# Substitutions in a minibinder against UPF0235 protein ENM57_03375

A methionine sits amid the helices of this site on UPF0235 protein ENM57_03375, from a Desulfurococcaceae archaeon, with greasy neighbors and charged residues around them. A 78-residue minibinder faces it with its second and third helices. All structures and binding outcomes here are computational predictions, not experimental measurements.

Target: MTLWVCAVSDDLRNKIMSIIMRNASESGEGVVVTIRVEEDGEEGLFVESDELVYRTPATIGSGRENAALVSFLARTLRIPSSRIDVVYGARERVKRIMISGIDLEELVLKLLRVIRLI

Starting binder: SPFLEQFSPEQRAYLREQLSIVFNYLEMRGNSPEDVSLERFERMLRATGGLEGMSDEDLRRFWEGFRNDPAFREWIRQ

Predicted starting complex, target first:
Amino acid sequence: MTLWVCAVSDDLRNKIMSIIMRNASESGEGVVVTIRVEEDGEEGLFVESDELVYRTPATIGSGRENAALVSFLARTLRIPSSRIDVVYGARERVKRIMISGIDLEELVLKLLRVIRLI
Amino acid sequence: SPFLEQFSPEQRAYLREQLSIVFNYLEMRGNSPEDVSLERFERMLRATGGLEGMSDEDLRRFWEGFRNDPAFREWIRQ
């Protein structure tokens, strides 16, 4: 069963907003967000242990997990993929993603529609 | 409220939820709703998805209530 953050209590949603803000920072003309990538489970963006976790169908380390993450974010946030770049950790599980042309406020609010709890 | 009566119960519940998200975000940032411009309010509500089907007049009415009306805020926080 899919549980979307937008359908939960205010207290839990506020906690998730807080976690997003701790994993994102404004930089230049956009926001850098830290996301840990894992292989198992249904594709999606989740909150686990104060981290943002993207679960990917791709094999980690192949480079295809980066393309999958960028494509997922572009699709779910409705932001052109040309504005989304893996700027750190391309060969690591913990990655930093630059999303250009957006501020922290807008990203946090958009991510609340994307993040799943299960 | 006569303004809210024009919306279906389903629309009101959805709009209330999106407005609650905006309000909670501002609270977490220490921002006062009284200081939020119409432009910023529109951008935030659009980010939550709350603008679908909303006229410019309705947007302004929601913004005015959001900023200045304790009864409207009570409705948001129910």
């Amino acid at each position: 069963m899919t549980l979307w953050v937008c359908a939960v209590s205010d207290d839990l949603r506020n906690k998730i907003m807080s976690i997003i803000m701790r994993n994102a920072s404004e930089s230049g003309e956009g926001v850098v967000v830290t996301i840990r990538v894992e292989e198992d489970g249904e594709e999606g963006l989740f909150v686990e242990s104060d981290e943002l976790v993207y679960r990917t169908p791709a094999t980690i380390g192949s480079g295809r997990e980066n393309a999958a993450l960028v494509s997922f974010l572009a699709r779910t946030l409705r932001i052109p993929s040309s504005r989304i770049d893996v700027v750190y950790g391309a060969r690591e599980r913990v990655k930093r993603i630059m999303i250009s042309g957006i501020d922290l406020e807008e990203l946090v609010l958009k991510l609340l529609r994307v993040i799943r709890l299960i | 409220s006569p303004f809210l009566e024009q919306f279906s119960p389903e629309q009101r519940a959805y709009l209330r939820e999106q407005l609650s998200i905006v309000f909670n975000y501002l609270e977490m940032r220490g921002n006062s709703p009284e200081d939020v411009s119409l432009e910023r309010f529109e951008r935030m509500l659009r980010a939550t998805g709350g603008l679908e089907g909303m006229s410019d007049e309705d947007l302004r009415r929601f913004w005015e209530g959001f900023r200045n009306d304790p009864a409207f805020r009570e409705w948001i926080r129910q």

Substitutions are always in the binder, and each step modifies the best design so far, called the parent.

## R40N and M44L

Binder R40 forms a salt bridge with target E105, while M44 lies against target E105 and L109. Should we expect R40N and M44L to change binding?

Yes, much for the worse, and the model finds no reliable placement. Asparagine gives up arginine's charge and reach, though branched leucine may also fit poorly.

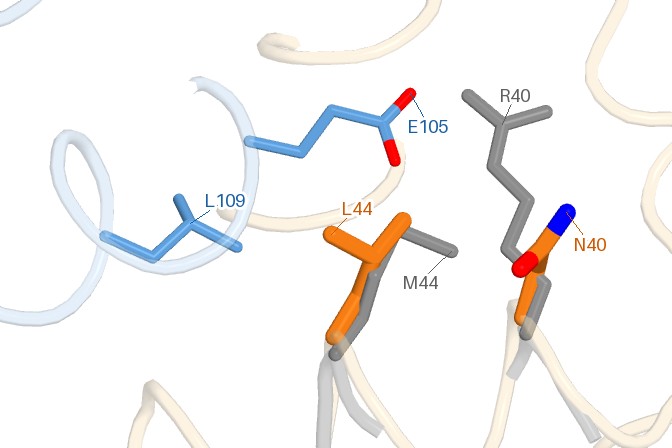
R40N and M44L beside target E105 and L109, with old side chains gray, new ones orange and target residues blue. Here and below, any dashes link polar atoms that lie close in one sampled model; the description keeps to bonds found in a majority of the models.

## R29F and R43E

Binder R29 rests on target M21, and R43 pairs with target D103. Do R29F and R43E make the binder stickier?

No, it is predicted to be far less sticky, with no dependable pose. Glutamate may repel target D103, but the phenylalanine could share the blame.

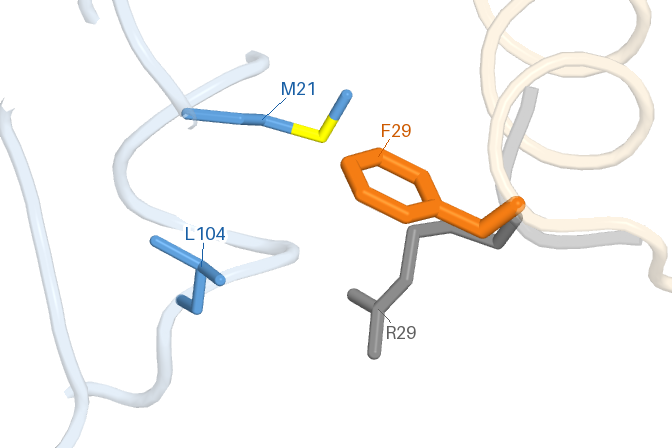
R29F, laid onto the parent's pose, near target M21 and L104.

## E17A and T48I

Binder E17 makes a salt bridge with target R13, and T48 touches target L109. Do E17A and T48I give the target a stronger partner?

Yes, a stronger one in the model, and this becomes the parent. A17 meets target C6, and I48 keeps the contact with target L109. Binder Y14 and I21 also reach target T2 and L112, respectively. Added nonpolar contact plausibly outweighs the lost bridge.

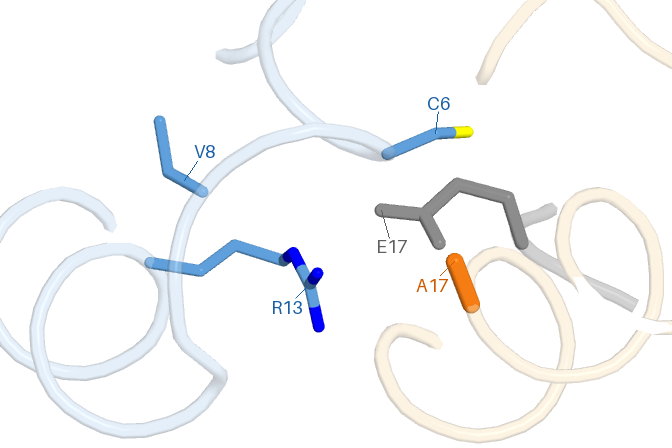
E17A near target C6, V8 and R13.

## R40H and I48E

R40H replaces the salt-bridge partner of target E105, and I48E replaces a side chain lying on target L109. What verdict describes the consequence?

Decline, and the predicted drop is steep, leaving no trustworthy pose. Histidine is short and mostly neutral, while glutamate puts charge against a leucine. Either could be responsible.

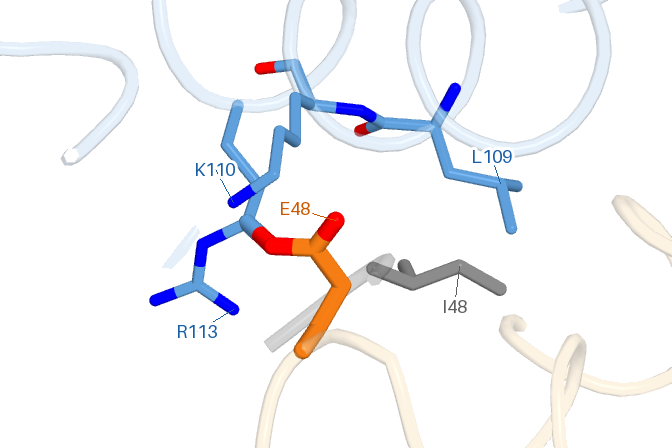
I48E near target L109, K110 and R113.

## Y25N and A47D

Binder Y25 spans target M17, M21, E105 and V108, and A47 sits on target L109. Do Y25N and A47D reduce affinity?

Yes, computed affinity falls sharply, and the binder's position becomes uncertain. Both substitutions bring polar groups to greasy surface, and asparagine probably cannot cover what the ring did.

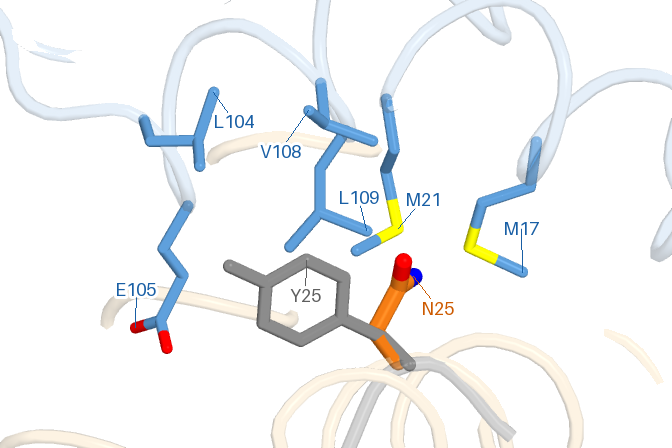
Y25N, laid onto the parent's pose, among target M17, M21, E105 and V108.

## R16N and M28V

Binder R16 pairs with target D10, though close to the like-charged target R13. M28 lies across target N14, M17 and M21. Would binding suffer with R16N and M28V?

Yes, it is expected to suffer. N16 makes no lasting contact, while V28 keeps the same neighbors with a shorter side chain. Binder N24 loses its hydrogen bond to target N14, and the contacts with target T2 and L112 disappear.

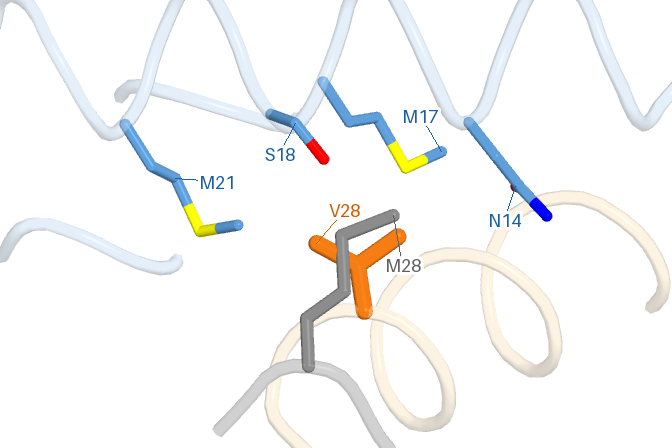
M28V beside target N14, M17, S18 and M21.

## Y14W and M44N

Binder Y14 touches target T2 and C6, and M44 covers target E105 and L109. Will Y14W and M44N leave binding intact?

No, predicted binding is far worse, without a settled pose. An amide likely covers leucine poorly, and tryptophan may crowd the interface's other end.

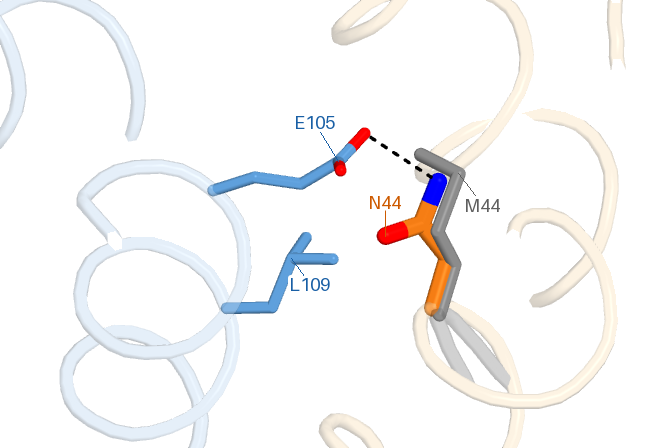
M44N near target E105 and L109.

## R29D and A47G

Binder R29 leans on target M21, and A47 on target L109. Is the binder stickier with R29D and A47G?

No, the model makes it much less sticky and cannot place it reliably. Aspartate lacks arginine's long carbon stem, and glycine removes a methyl group and may loosen the helix.

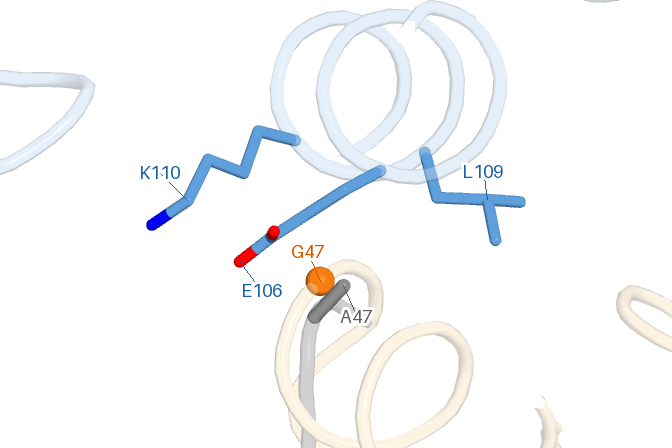
A47G near target E106, L109 and K110.

## I21F and A47Y

Binder I21 nestles among target V5, R13 and L112, while A47 meets target L109. Do I21F and A47Y make a stronger partner?

No, a far weaker one is predicted. F21 touches target R13, M17, L109 and L112, and Y47 reaches target L109 and R113, with a backbone hydrogen bond to the latter. However, binder M28 leaves target N14 and M17. The rings may shift the binder, trading established packing for new contacts.

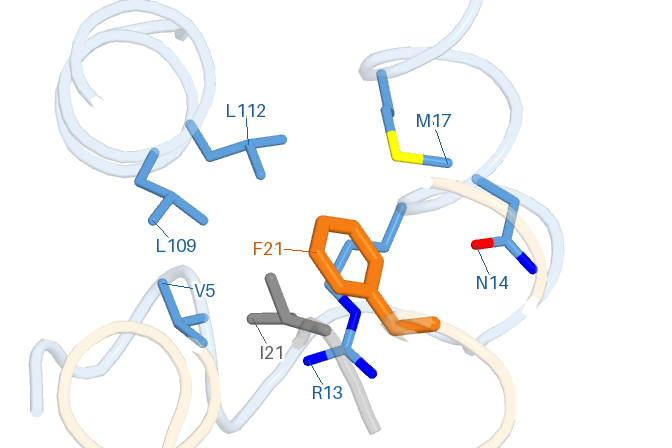
I21F among target V5, R13, M17, L109 and L112.

## R16E and A17P

Binder R16 bridges to target D10, and A17 touches target C6. What follows from R16E and A17P?

Decline, according to the model. E16 holds no steady contact, and P17 stays on target C6. Binder S20 gains a hydrogen bond to target R13, but the contacts with target T2 and L112 go. The lost bridge or a proline-strained helix could explain it.

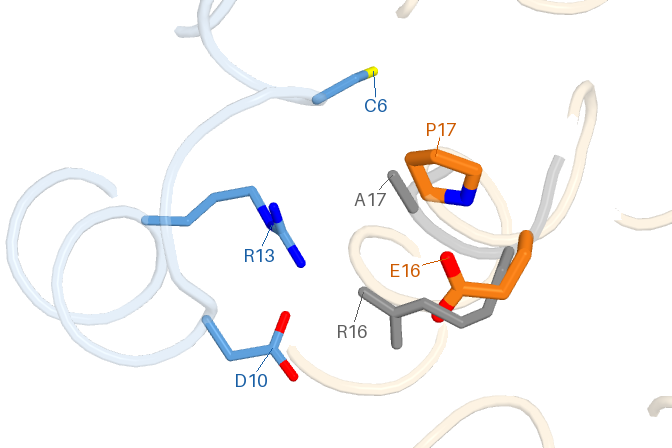
R16E and A17P near target C6, D10 and R13.

## R29W and A47W

Binder R29 and A47 contact target M21 and L109, respectively. Do R29W and A47W lower affinity?

Yes, predicted affinity drops greatly, and no convincing pose emerges. Tryptophan suits greasy surfaces in general, but one or both rings may be too bulky here.

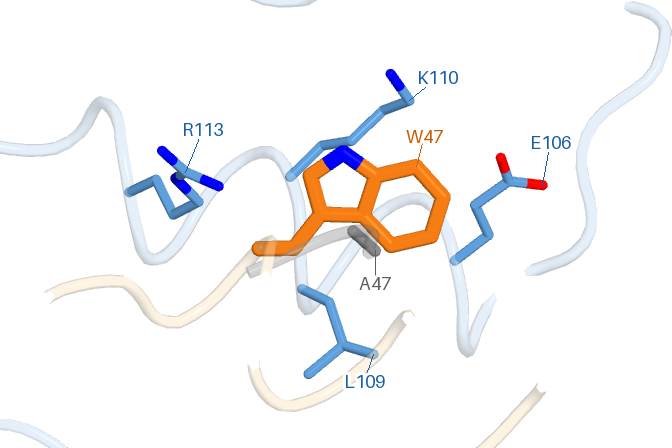
A47W near target E106, L109, K110 and R113.

## A17E and I48L

Binder A17 rests against target C6, and I48 against target L109. Would A17E and I48L hurt binding?

No, it is predicted to hold about steady, and the parent stays. E17 regains the bridge to target R13. L48 touches target L109 and L112, with a backbone hydrogen bond to target R113. Binder Y14 and I21 lose target T2 and L112, so gains and losses may cancel.

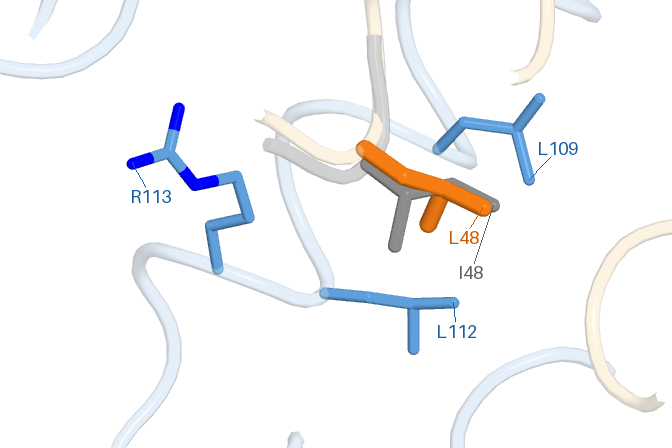
I48L near target L109, L112 and R113.

## A17E and M28V

Binder A17 meets target C6, and M28 spans target N14, M17 and M21. Should A17E with M28V change binding?

Yes, for the worse in the model. E17 only grazes target C6, V28 keeps its neighbors, and binder N24 moves its hydrogen bond from target N14 to D10. Both M28V variants fare worse and lose the bond to target N14, which casts suspicion on valine without isolating it.

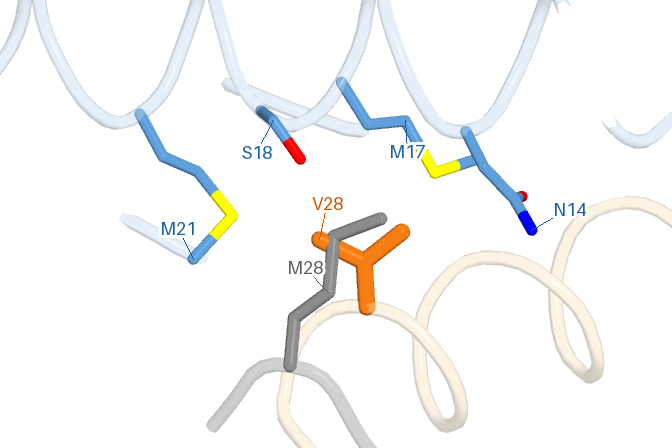
M28V beside target N14, M17, S18 and M21.

## A47H and I48L

Binder A47 and I48 both lie on target L109. Do A47H and I48L make the binder stickier?

Yes, it is predicted to be stickier, and becomes the parent. H47 covers target E106 and L109, and L48 stays on target L109. Binder R29 gains target L104, although I21 loses target L112. A modest, polar ring may suit this border between acidic and greasy surface.

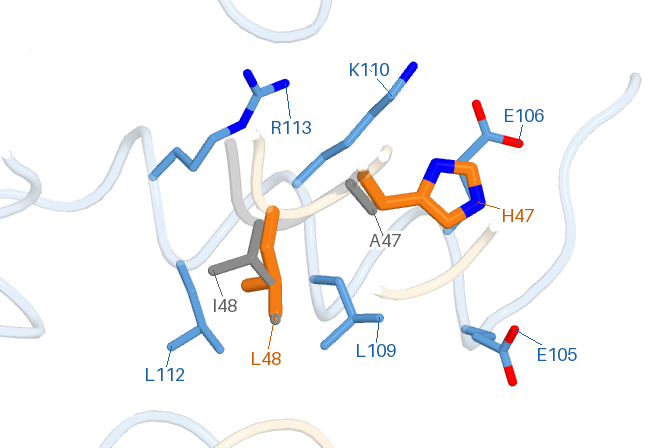
A47H and I48L near target E106, L109 and L112.

## S20P and Y25K

Binder S20 brushes target D10 and R13. Y25 covers target M17, M21, E105 and V108, and hydrogen-bonds to that glutamate's backbone. Do S20P and Y25K yield a stronger partner?

No, the computed partner is far weaker and has no reliable pose. Lysine puts charge where a ring fitted, and proline may kink the helix.

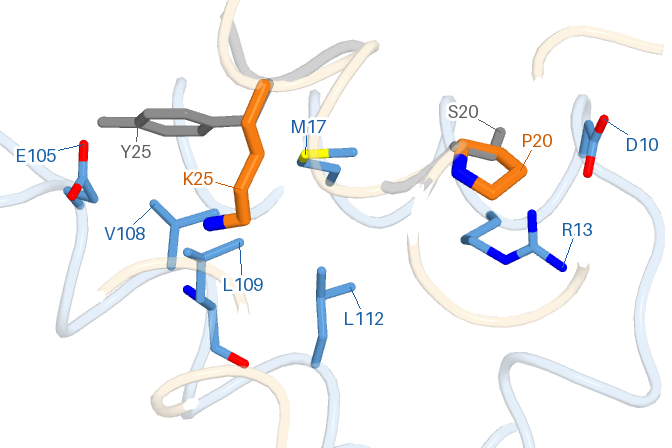
S20P and Y25K, laid onto the parent's pose, near target D10, R13, M17, E105 and V108.

## S1N and H47A

Binder S1 sits in a loop without lasting target contact, while H47 touches target E106 and L109. Which word sums up S1N and H47A?

Decline is the prediction. N1 remains uninvolved and A47 touches the same pair, but binder R29 loses target L104. With position 1 outside the interface, histidine is the likelier source of the parent's advantage.

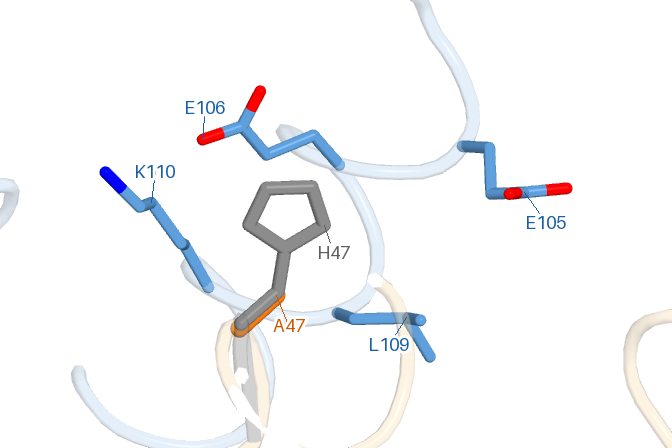
H47A near target E105, E106, L109 and K110.

## What the target wants

The best design carries E17A, A47H and T48L, the last reached by way of isoleucine. Its modelled interface is confident, and its predicted binding is far better than the starting binder's.

Final binder: SPFLEQFSPEQRAYLRAQLSIVFNYLEMRGNSPEDVSLERFERMLRHLGGLEGMSDEDLRRFWEGFRNDPAFREWIRQ

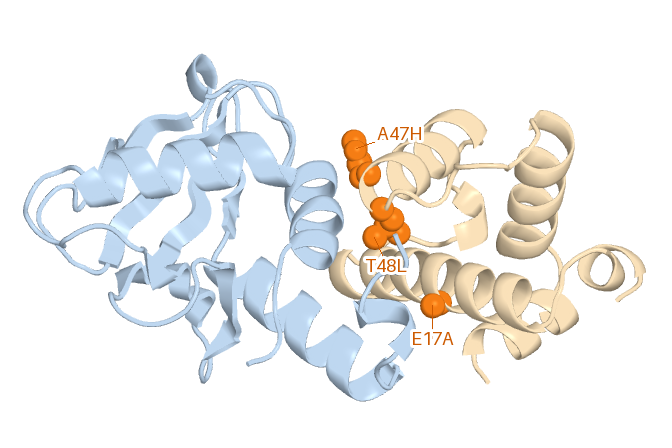
The final complex, with the target pale blue, the binder pale orange and side chains that differ from the start as orange spheres.

The predictions favor broad nonpolar coverage: binder Y25's ring and M28's flexible chain over target M17 and M21, and M44 and L48 over target L109. Around that center, they favor binder arginines at 16 and 40 for target D10 and E105, R29's long stem on target M21 and L104, and N24's amide for target N14. Binder position 47 does best with histidine, while A17 and Y14 rest on target C6 and I21 on target R13.

They disfavor charged or small polar groups on the greasy center, large rings at binder positions 21, 29 and 47, and prolines in the second helix. Because substitutions came in pairs, these preferences remain inferences.